This site asks a binder to do two different jobs at once. One part is an exposed strand edge, whose backbone groups want a partner strand. Beside it lies a helix carrying acidic side chains next to greasy ones, so a binder has to offer positive charge and hydrophobic surface within a short distance.

The target is an RNA polymerase sigma-70 region 4 domain-containing protein from Streptosporangiaceae. The binder is a 73-residue miniprotein. All structures and outcomes here are computed, not measured, and any of them may be mistaken.

Target sequence: MTADRVDVHVTMAGNLWLAQVDGVAGGMSARTLRELHADVAEGLPFLFGDRERPPSPVFHYTLPGLSEQDLDDFAALQRQAAAIAEDYTRTLKKRVKHMHELGLSDSDIGELLGLTKQRIQQIRTNANDEARQSG
Starting binder: MEELFLLIAKALESNGIDVTNYSSFMKQEGKNLKIIIKLRNPPAEKIKRILYKAFKERGYKIVMLEVKEIKNQ

The predicted pose of the binder on its target:
Amino acid sequence: MTADRVDVHVTMAGNLWLAQVDGVAGGMSARTLRELHADVAEGLPFLFGDRERPPSPVFHYTLPGLSEQDLDDFAALQRQAAAIAEDYTRTLKKRVKHMHELGLSDSDIGELLGLTKQRIQQIRTNANDEARQSG
Amino acid sequence: MEELFLLIAKALESNGIDVTNYSSFMKQEGKNLKIIIKLRNPPAEKIKRILYKAFKERGYKIVMLEVKEIKNQ
């Protein structure tokens, strides 16, 4: 069973970044995480010197009070926040367009949505540019 | 293995070696160690003396020690 990938467990001790490589009694250290990542290509051949092709690393990070799952959860939250922001922007444009078609002024629309009339004008201007292209 | 990497950094630093931009690789086979040290402008012979002594005092034997220079960019 020859693995193409190897799990590399990264932690910090003192002021050093440490990488421990599964399946071998060995590892790497560096002063910064960037240096650790940059040196991986050299370090893995050293650790797996009997193989014609060293495995590719899969990094797992553990920090005091911050697990790999915590990092994954935050990344998922970031993606969710971006999706909500996109949905908000799309919905805002639709509502401003609809309210304008109902005859509301930019001032009235802003009061209803909690935005300035200047912001409402910007939203309508962008929508008019899009409608002009579709003609 | 963590304590061995910390020993490298401590031993070099205690003997006046600048470790600001260094990295190290280590492979362990029992008490036998293979080590690569990378530094800018490394005083290779001094580094070797420092590390051989430090690990011997702790019952390890360095069977391969390479000191490589990091090239300037």

In the starting model, binder strand 1 pairs with the target edge: Ser24 with Ser29, Met26 with Gly27, and Gln28 with Ala25. Binder Phe25 and Lys27 reach the target helix around Asp39, Glu42, Phe46 and Leu47. Binder Lys38 and Lys68 form salt bridges to its acids, while Met1, Glu2, Phe5 and Leu6 cover the strand's other end.

Each trial tests its substitutions on the template, the best design so far. The template changes only when a trial beats it.

## Trial 1: T20D + F25R

Can a charged side chain replace an aromatic one above the acidic helix? Binder Thr20, in a loop, only grazes target Arg31. Binder Phe25, in strand 1, packs on Met28, Asp39, Glu42, Gly43 and Phe46.

Prediction: the pair comes out level with the template, which stays as it was. Arg25 keeps all of Phe25's contacts and adds salt bridges to Asp39 and Glu42, while Ser23 loses its hydrogen bond to Asp39. Asp20 still only grazes Arg31. The new charge pairing may roughly offset the lost aromatic ring.

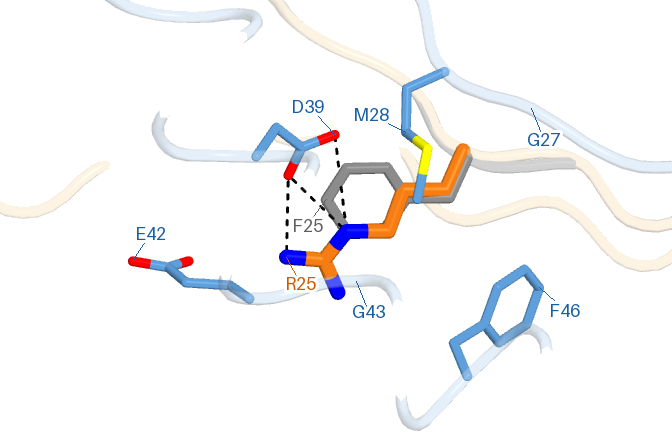
F25R beside target residues Met28, Asp39, Glu42 and Phe46, with the old side chain gray, the new one orange and the target's residues blue. The close-ups each come from a single predicted structure, whose polar contacts are dashed; only those that persist from model to model count as bonds in the text.

## Trial 2: S24I + Q28L

Does the pairing strand gain from greasier side chains? Binder Ser24 pairs with Ser29 through the backbone and also hydrogen-bonds to it through its side chain. Binder Gln28 pairs with Ala25 and packs on it.

Prediction: no real change is expected, and the template stands. Both backbone pairings survive, but Ile24 lacks the side-chain hydrogen bond and Leu28 no longer packs steadily on Ala25. Elsewhere, Ser23 loses Ala30 and Lys38 loses its salt bridge to Asp39. Added hydrophobicity perhaps balances the lost polar contacts.

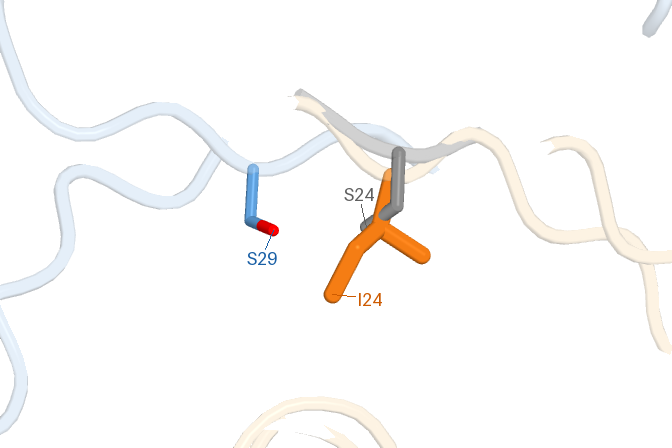
S24I beside target residue Ser29.

## Trial 3: M26L + Q28L

What if Leu28 arrives with a different partner? Binder Met26 pairs with Gly27 through its backbone, and Gln28 is again the residue that pairs with and packs on Ala25.

Prediction: the modelled interface improves, so Leu26 and Leu28 both enter the template. Yet the backbone pairings are unchanged, and Leu28 again gives up steady packing on Ala25. The contacts do not explain the gain, and it belongs to the pair.

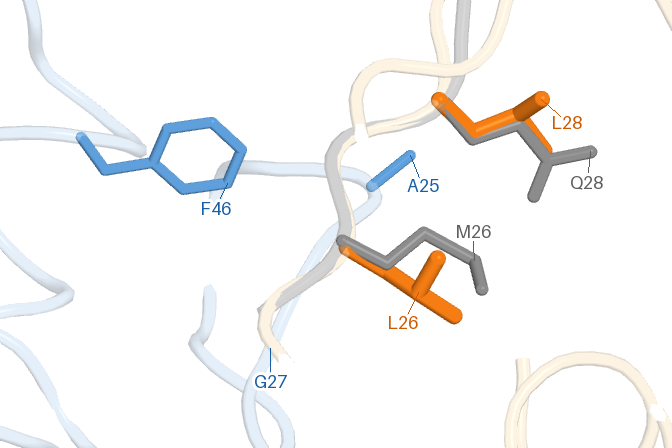
M26L and Q28L beside target residues Ala25, Gly27 and Phe46.

## Trial 4: F5H + V19D

Would a more polar ring suit the strand's face? Binder Phe5, in helix 1, packs on Leu18, Gly27, Met28 and Ser29. Binder Val19, in a loop, lightly touches Arg31.

Prediction: this pair comes out behind, and the template is kept. His5 gains a hydrogen bond to Ser29 but loses Gly27, and Asp19 makes no steady contact. A likely reason is that histidine, being more polar than phenylalanine, is a poorer match for Leu18 and Met28.

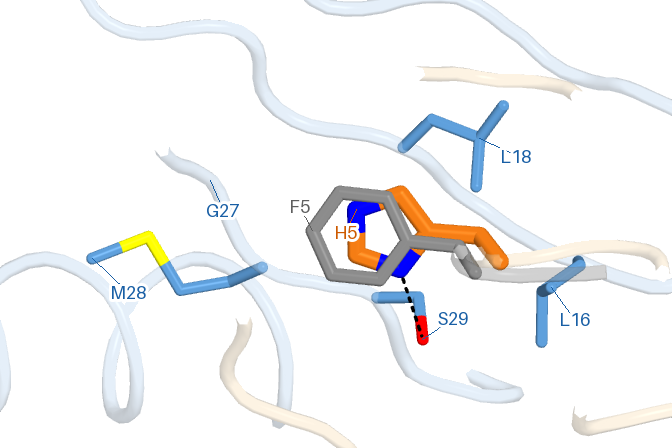
F5H beside target residues Leu18, Gly27, Met28 and Ser29.

## Trial 5: M1F + K38L

Can hydrophobic bulk do a lysine's work? Binder Met1 packs on Gln20, Ala25 and Gly26. Binder Lys38, in strand 2, forms salt bridges with Asp39 and Glu42.

Prediction: the two substitutions are expected to hurt, and neither is carried forward. Phe1 keeps Ala25 and Gly26 but loses Gln20. Leu38 has only slight contact with the two acids, and Ser23 loses Ala30. The missing positive charge at 38 is a plausible cause, though Phe1 may contribute.

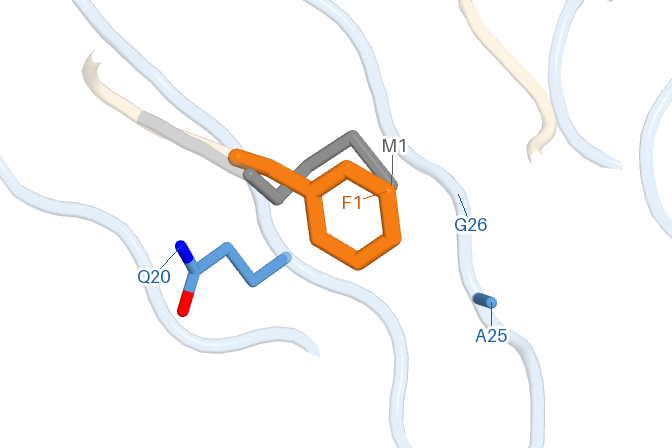
M1F beside target residues Gln20, Ala25 and Gly26.

## Trial 6: S23E + L26F

How does an added acid fare next to Asp39? Binder Ser23 hydrogen-bonds to Asp39 and packs on Ala30. Binder Leu26 pairs with Gly27.

Prediction: the modelled interface deteriorates sharply, and the template is unchanged. Glu23 sits against Asp39 with the same charge, its hydrogen bond gone. Phe26 keeps the pairing and adds packing on Gly26; Leu28 gains Ala25, while Tyr22 loses Arg31. Repulsion between the two acids probably contributes.

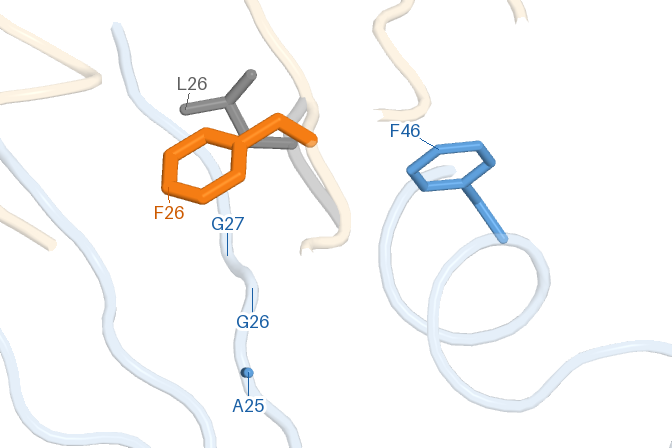
L26F beside target residues Ala25, Gly26, Gly27 and Phe46.

## Trial 7: L28M + K34V

Does position 34 need a long side chain? Binder Lys34, in strand 2, packs on Phe46. Binder Leu28 pairs with Ala25 through its backbone.

Prediction: the result falls behind the template, which remains in place. Met28 preserves the pairing, but Val34 has no steady target contact. Phe25 shifts too, gaining Leu47 and losing Asp39 and Glu42, and Tyr22 loses Arg31. Valine is shorter than lysine and may simply not reach Phe46.

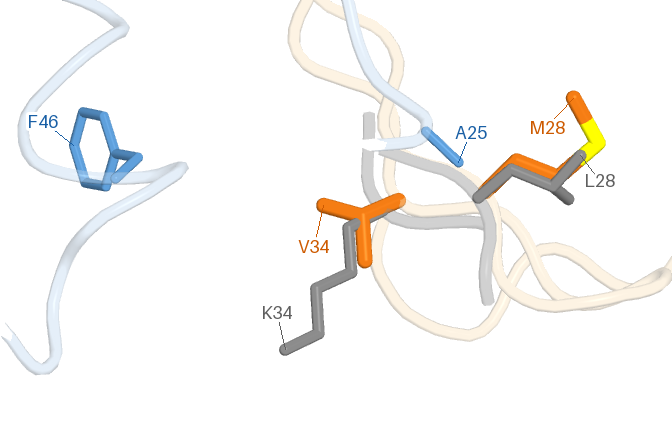
L28M and K34V beside target residues Ala25 and Phe46.

## Trial 8: S23H + K31R

Is there room for a larger polar group at 23? Binder Ser23 packs on Ala30 and hydrogen-bonds to Asp39. Binder Lys31, in a loop, has no steady target contact.

Prediction: the pair comes out ahead, and His23 and Arg31 join the template. His23 keeps a hydrogen bond to Asp39 and packs on both Asp39 and Glu35, giving up Ala30. Arg31 still touches nothing steadily, and Lys38 keeps only its salt bridge to Glu42. The larger polar ring likely covers more of the acidic surface.

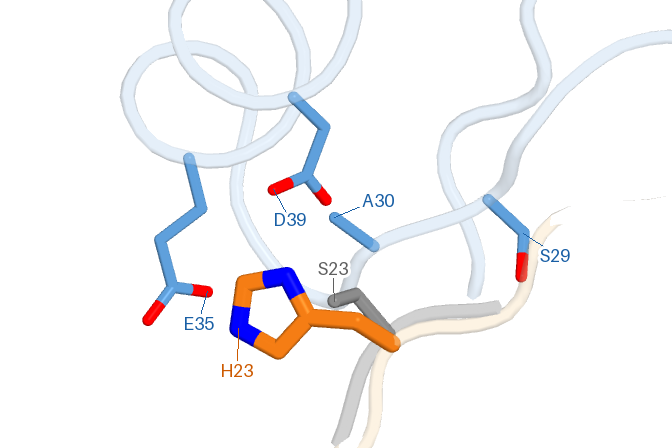
S23H beside target residues Ser29, Ala30, Glu35 and Asp39.

## Trial 9: S24D + K27R

Are close chemical relatives interchangeable here? Binder Ser24 pairs with Ser29 and hydrogen-bonds to it through its side chain. Binder Lys27 packs on Phe46 and Leu47, and its side chain hydrogen-bonds to the backbone of Leu47.

Prediction: a large loss is expected, so the template stays. Oddly, Asp24 and Arg27 reproduce every one of those contacts. Nothing in the contacts accounts for the drop or shows which substitution causes it.

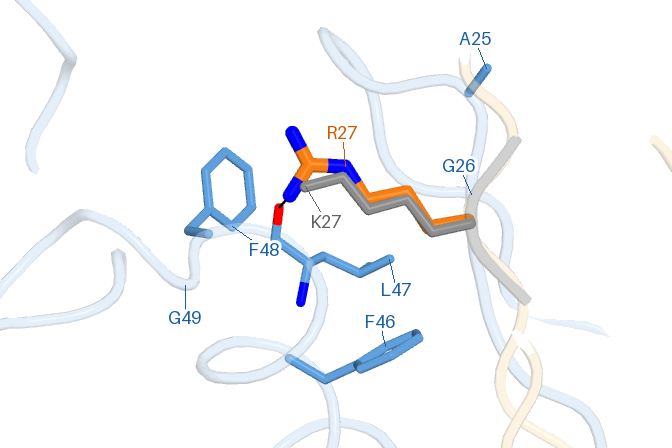
K27R beside target residues Phe46, Leu47, Phe48 and Gly49.

## Trial 10: Y22R + L26M

Can arginine stand in for tyrosine at the strand's entrance? Binder Tyr22, in a loop, packs on Leu16. Binder Leu26 pairs with Gly27.

Prediction: the design comes out far behind, and the template holds. Arg22 still packs on Leu16 and Met26 still pairs. The losses lie elsewhere: Ser24's side-chain hydrogen bond to Ser29, Phe25's packing on Glu42, and Lys68's salt bridge to Glu42. Trading an aromatic ring for a charge against Leu16 may be part of the cost.

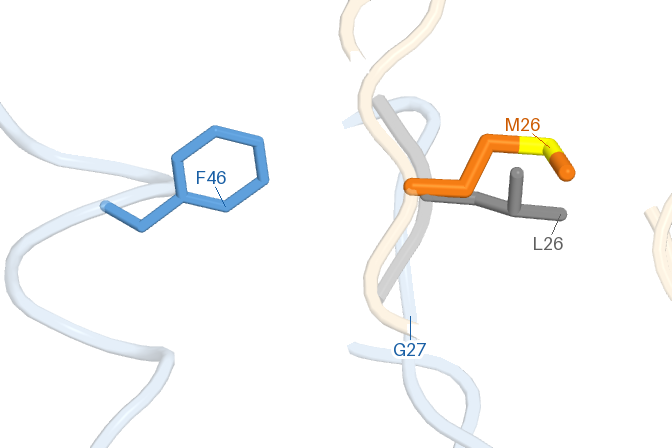
L26M beside target residues Gly27 and Phe46.

## Trial 11: F25V + K38M

What happens when both residues facing the acids become smaller or neutral? Binder Phe25 packs on Met28, Asp39, Glu42, Gly43 and Phe46. Binder Lys38 forms a salt bridge with Glu42.

Prediction: the pair is expected to hurt badly, and the template is retained. Val25 holds Met28 and Phe46 and adds Leu47, but loses Asp39, Glu42 and Gly43. Met38 only brushes Asp39, and Lys68 loses its salt bridge to Glu42. Less bulk and less positive charge together fit this result.

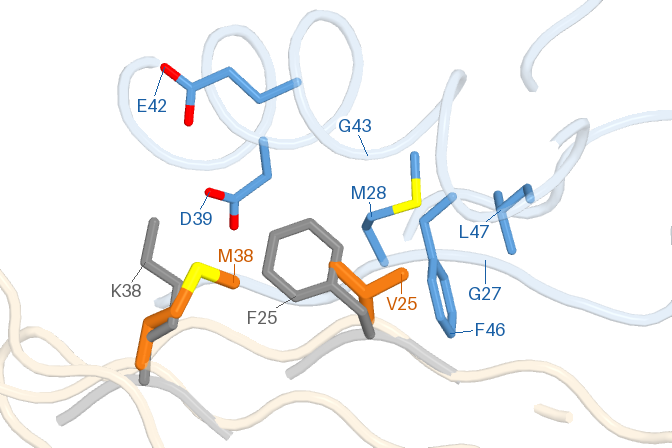
F25V and K38M beside target residues Met28, Asp39, Glu42, Phe46 and Leu47.

## Trial 12: H23K + K27Y

Would a full positive charge at 23 work better than histidine? Binder His23 packs on Glu35 and Asp39 and hydrogen-bonds to Asp39. Binder Lys27 packs on Phe46 and Leu47 and bonds to Leu47's backbone.

Prediction: this version drops far below the template, which is not altered. The model cannot place the binder with confidence, so there are no new contacts to interpret and no way to divide the blame.

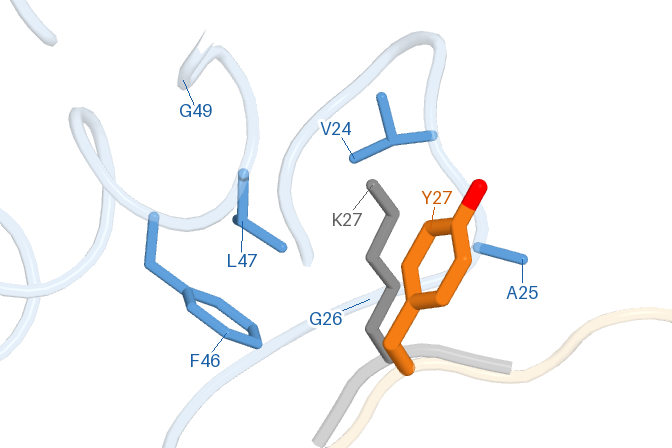
K27Y beside target residues Val24, Phe46, Leu47 and Gly49.

## Trial 13: A9P + N21K

Do residues at the margin matter? Binder Ala9, in helix 1, just reaches Leu16. Binder Asn21, in a loop, just reaches Glu35.

Prediction: the modelled interface improves, and Pro9 and Lys21 become part of the template. Pro9 lightly touches Leu16 and Arg31, Lys21 has no steady contact, and Met1 loses Gln20. These contacts give no clear reason for the gain.

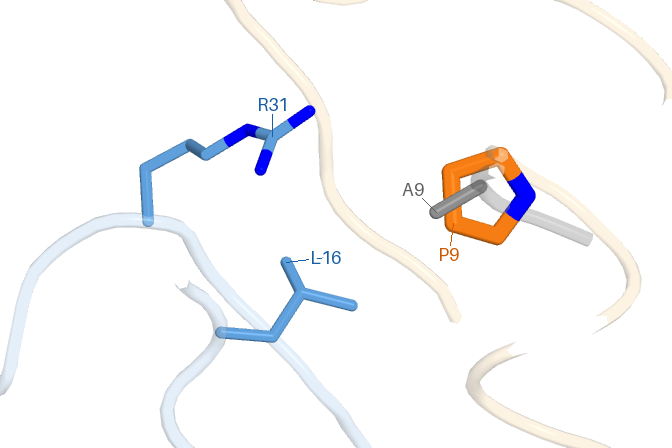
A9P beside target residues Leu16 and Arg31.

## Trial 14: S24Y + K34F

Can aromatic rings serve at 24 and 34? Binder Ser24 pairs with Ser29 and adds a side-chain hydrogen bond. Binder Lys34 packs on Phe46.

Prediction: far behind the template, which carries on unchanged. No trustworthy placement emerges, so the fate of either contact is unknown, and the two substitutions cannot be separated.

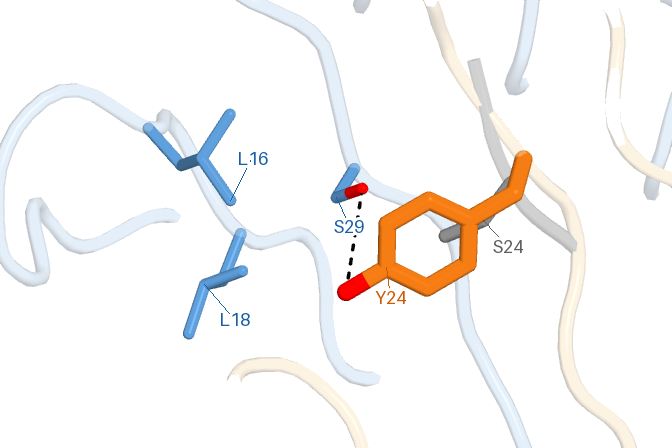
S24Y beside target residues Leu16, Leu18 and Ser29.

## Trial 15: E2D + L26R

Does one methylene matter at position 2, and can 26 carry a charge? Binder Glu2, in helix 1, packs on Ala13 and Leu18. Binder Leu26 pairs with Gly27.

Prediction: the interface is expected to suffer heavily, and the template remains. Arg26 keeps its pairing and adds a hydrogen bond to Ser29; Pro9 gains Leu16 and Leu28 gains Ala25. But Asp2 makes only slight contacts, with Thr11, Leu18 and Gln20, Met1 loses Gly26, and Phe5 loses Met28 and Ser29. That lost hydrophobic packing probably outweighs the gains.

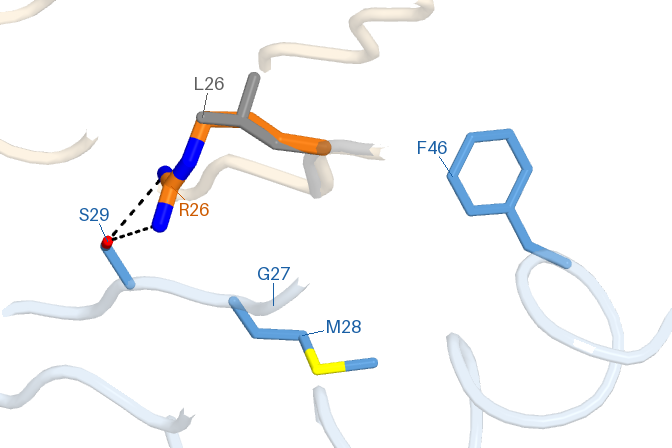
L26R beside target residues Gly27, Met28, Ser29 and Phe46.

## Trial 16: H23K + K34P

How does Lys23 fare with another partner? Binder His23 contacts Glu35 and Asp39, with a hydrogen bond to the latter. Binder Lys34 packs on Phe46 from strand 2.

Prediction: the pair lands far behind, and the template is untouched. Again the binder has no reliable placement. Proline lacks a backbone NH and often disrupts strands, which may be the problem, but Lys23 is not cleared.

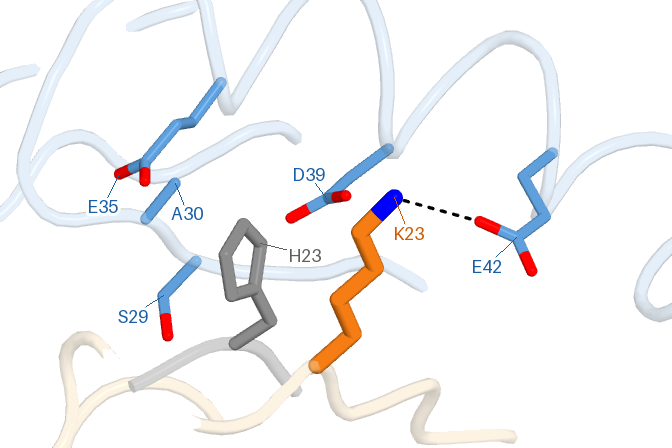
H23K beside target residues Ser29, Ala30, Glu35, Asp39 and Glu42.

## Trial 17: F25Y + L26A

Does a hydroxyl on the central ring help near the acids? Binder Phe25 packs on Met28, Asp39, Glu42, Gly43 and Phe46. Binder Leu26 pairs with Gly27.

Prediction: the pair comes out behind, and the template stands. Tyr25 keeps every contact and adds hydrogen bonds to Asp39 and Glu42, while Ala26 keeps its pairing. Lys68, however, loses its salt bridge to Glu42. Alanine's smaller side chain may also cost something, though the contacts do not show it.

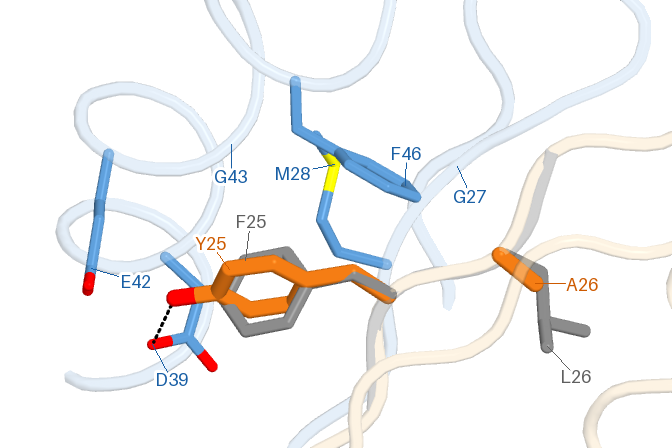
F25Y and L26A beside target residues Gly27, Met28, Asp39, Glu42 and Phe46.

## What this target wants from a binder

The overall best is the template left by trial 13, carrying M26L + Q28L, S23H + K31R and A9P + N21K. It is predicted to be far better than the starting design.

Final binder: MEELFLLIPKALESNGIDVTKYHSFLKLEGRNLKIIIKLRNPPAEKIKRILYKAFKERGYKIVMLEVKEIKNQ

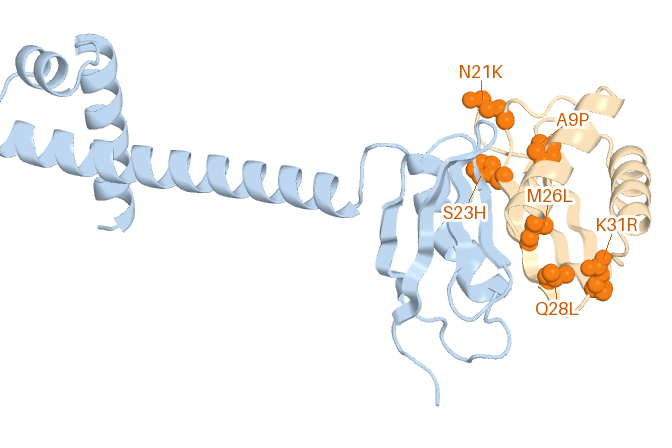
The whole final complex, with the target pale blue, the binder pale orange and the side chains that differ from the start shown as orange spheres.

The predictions favor a binder strand that pairs with target residues Ala25 to Ser29, but pairing alone is not enough, since several losing designs keep it. At 26 and 28, leucine is the favored choice; every later replacement sits in a losing pair.

Above the acidic helix, position 25 favors a large side chain. Phenylalanine is retained, arginine comes out level in the starting design, and valine falls far behind alongside K38M. Position 38 favors lysine, as both neutral replacements appear in losing pairs. Position 23 favors a polar group that can hydrogen-bond to Asp39, with histidine the best seen; glutamate there is best avoided.

Around Phe46, the predictions favor keeping Lys27 and Lys34. At the far end of the strand, they favor Phe5 for its hydrophobic packing and Glu2 for its reach. Serine is the safe choice at 24: isoleucine comes out level, while aspartate and tyrosine sit in pairs that fall far behind. Because substitutions came in pairs, each of these single-position lessons remains tentative.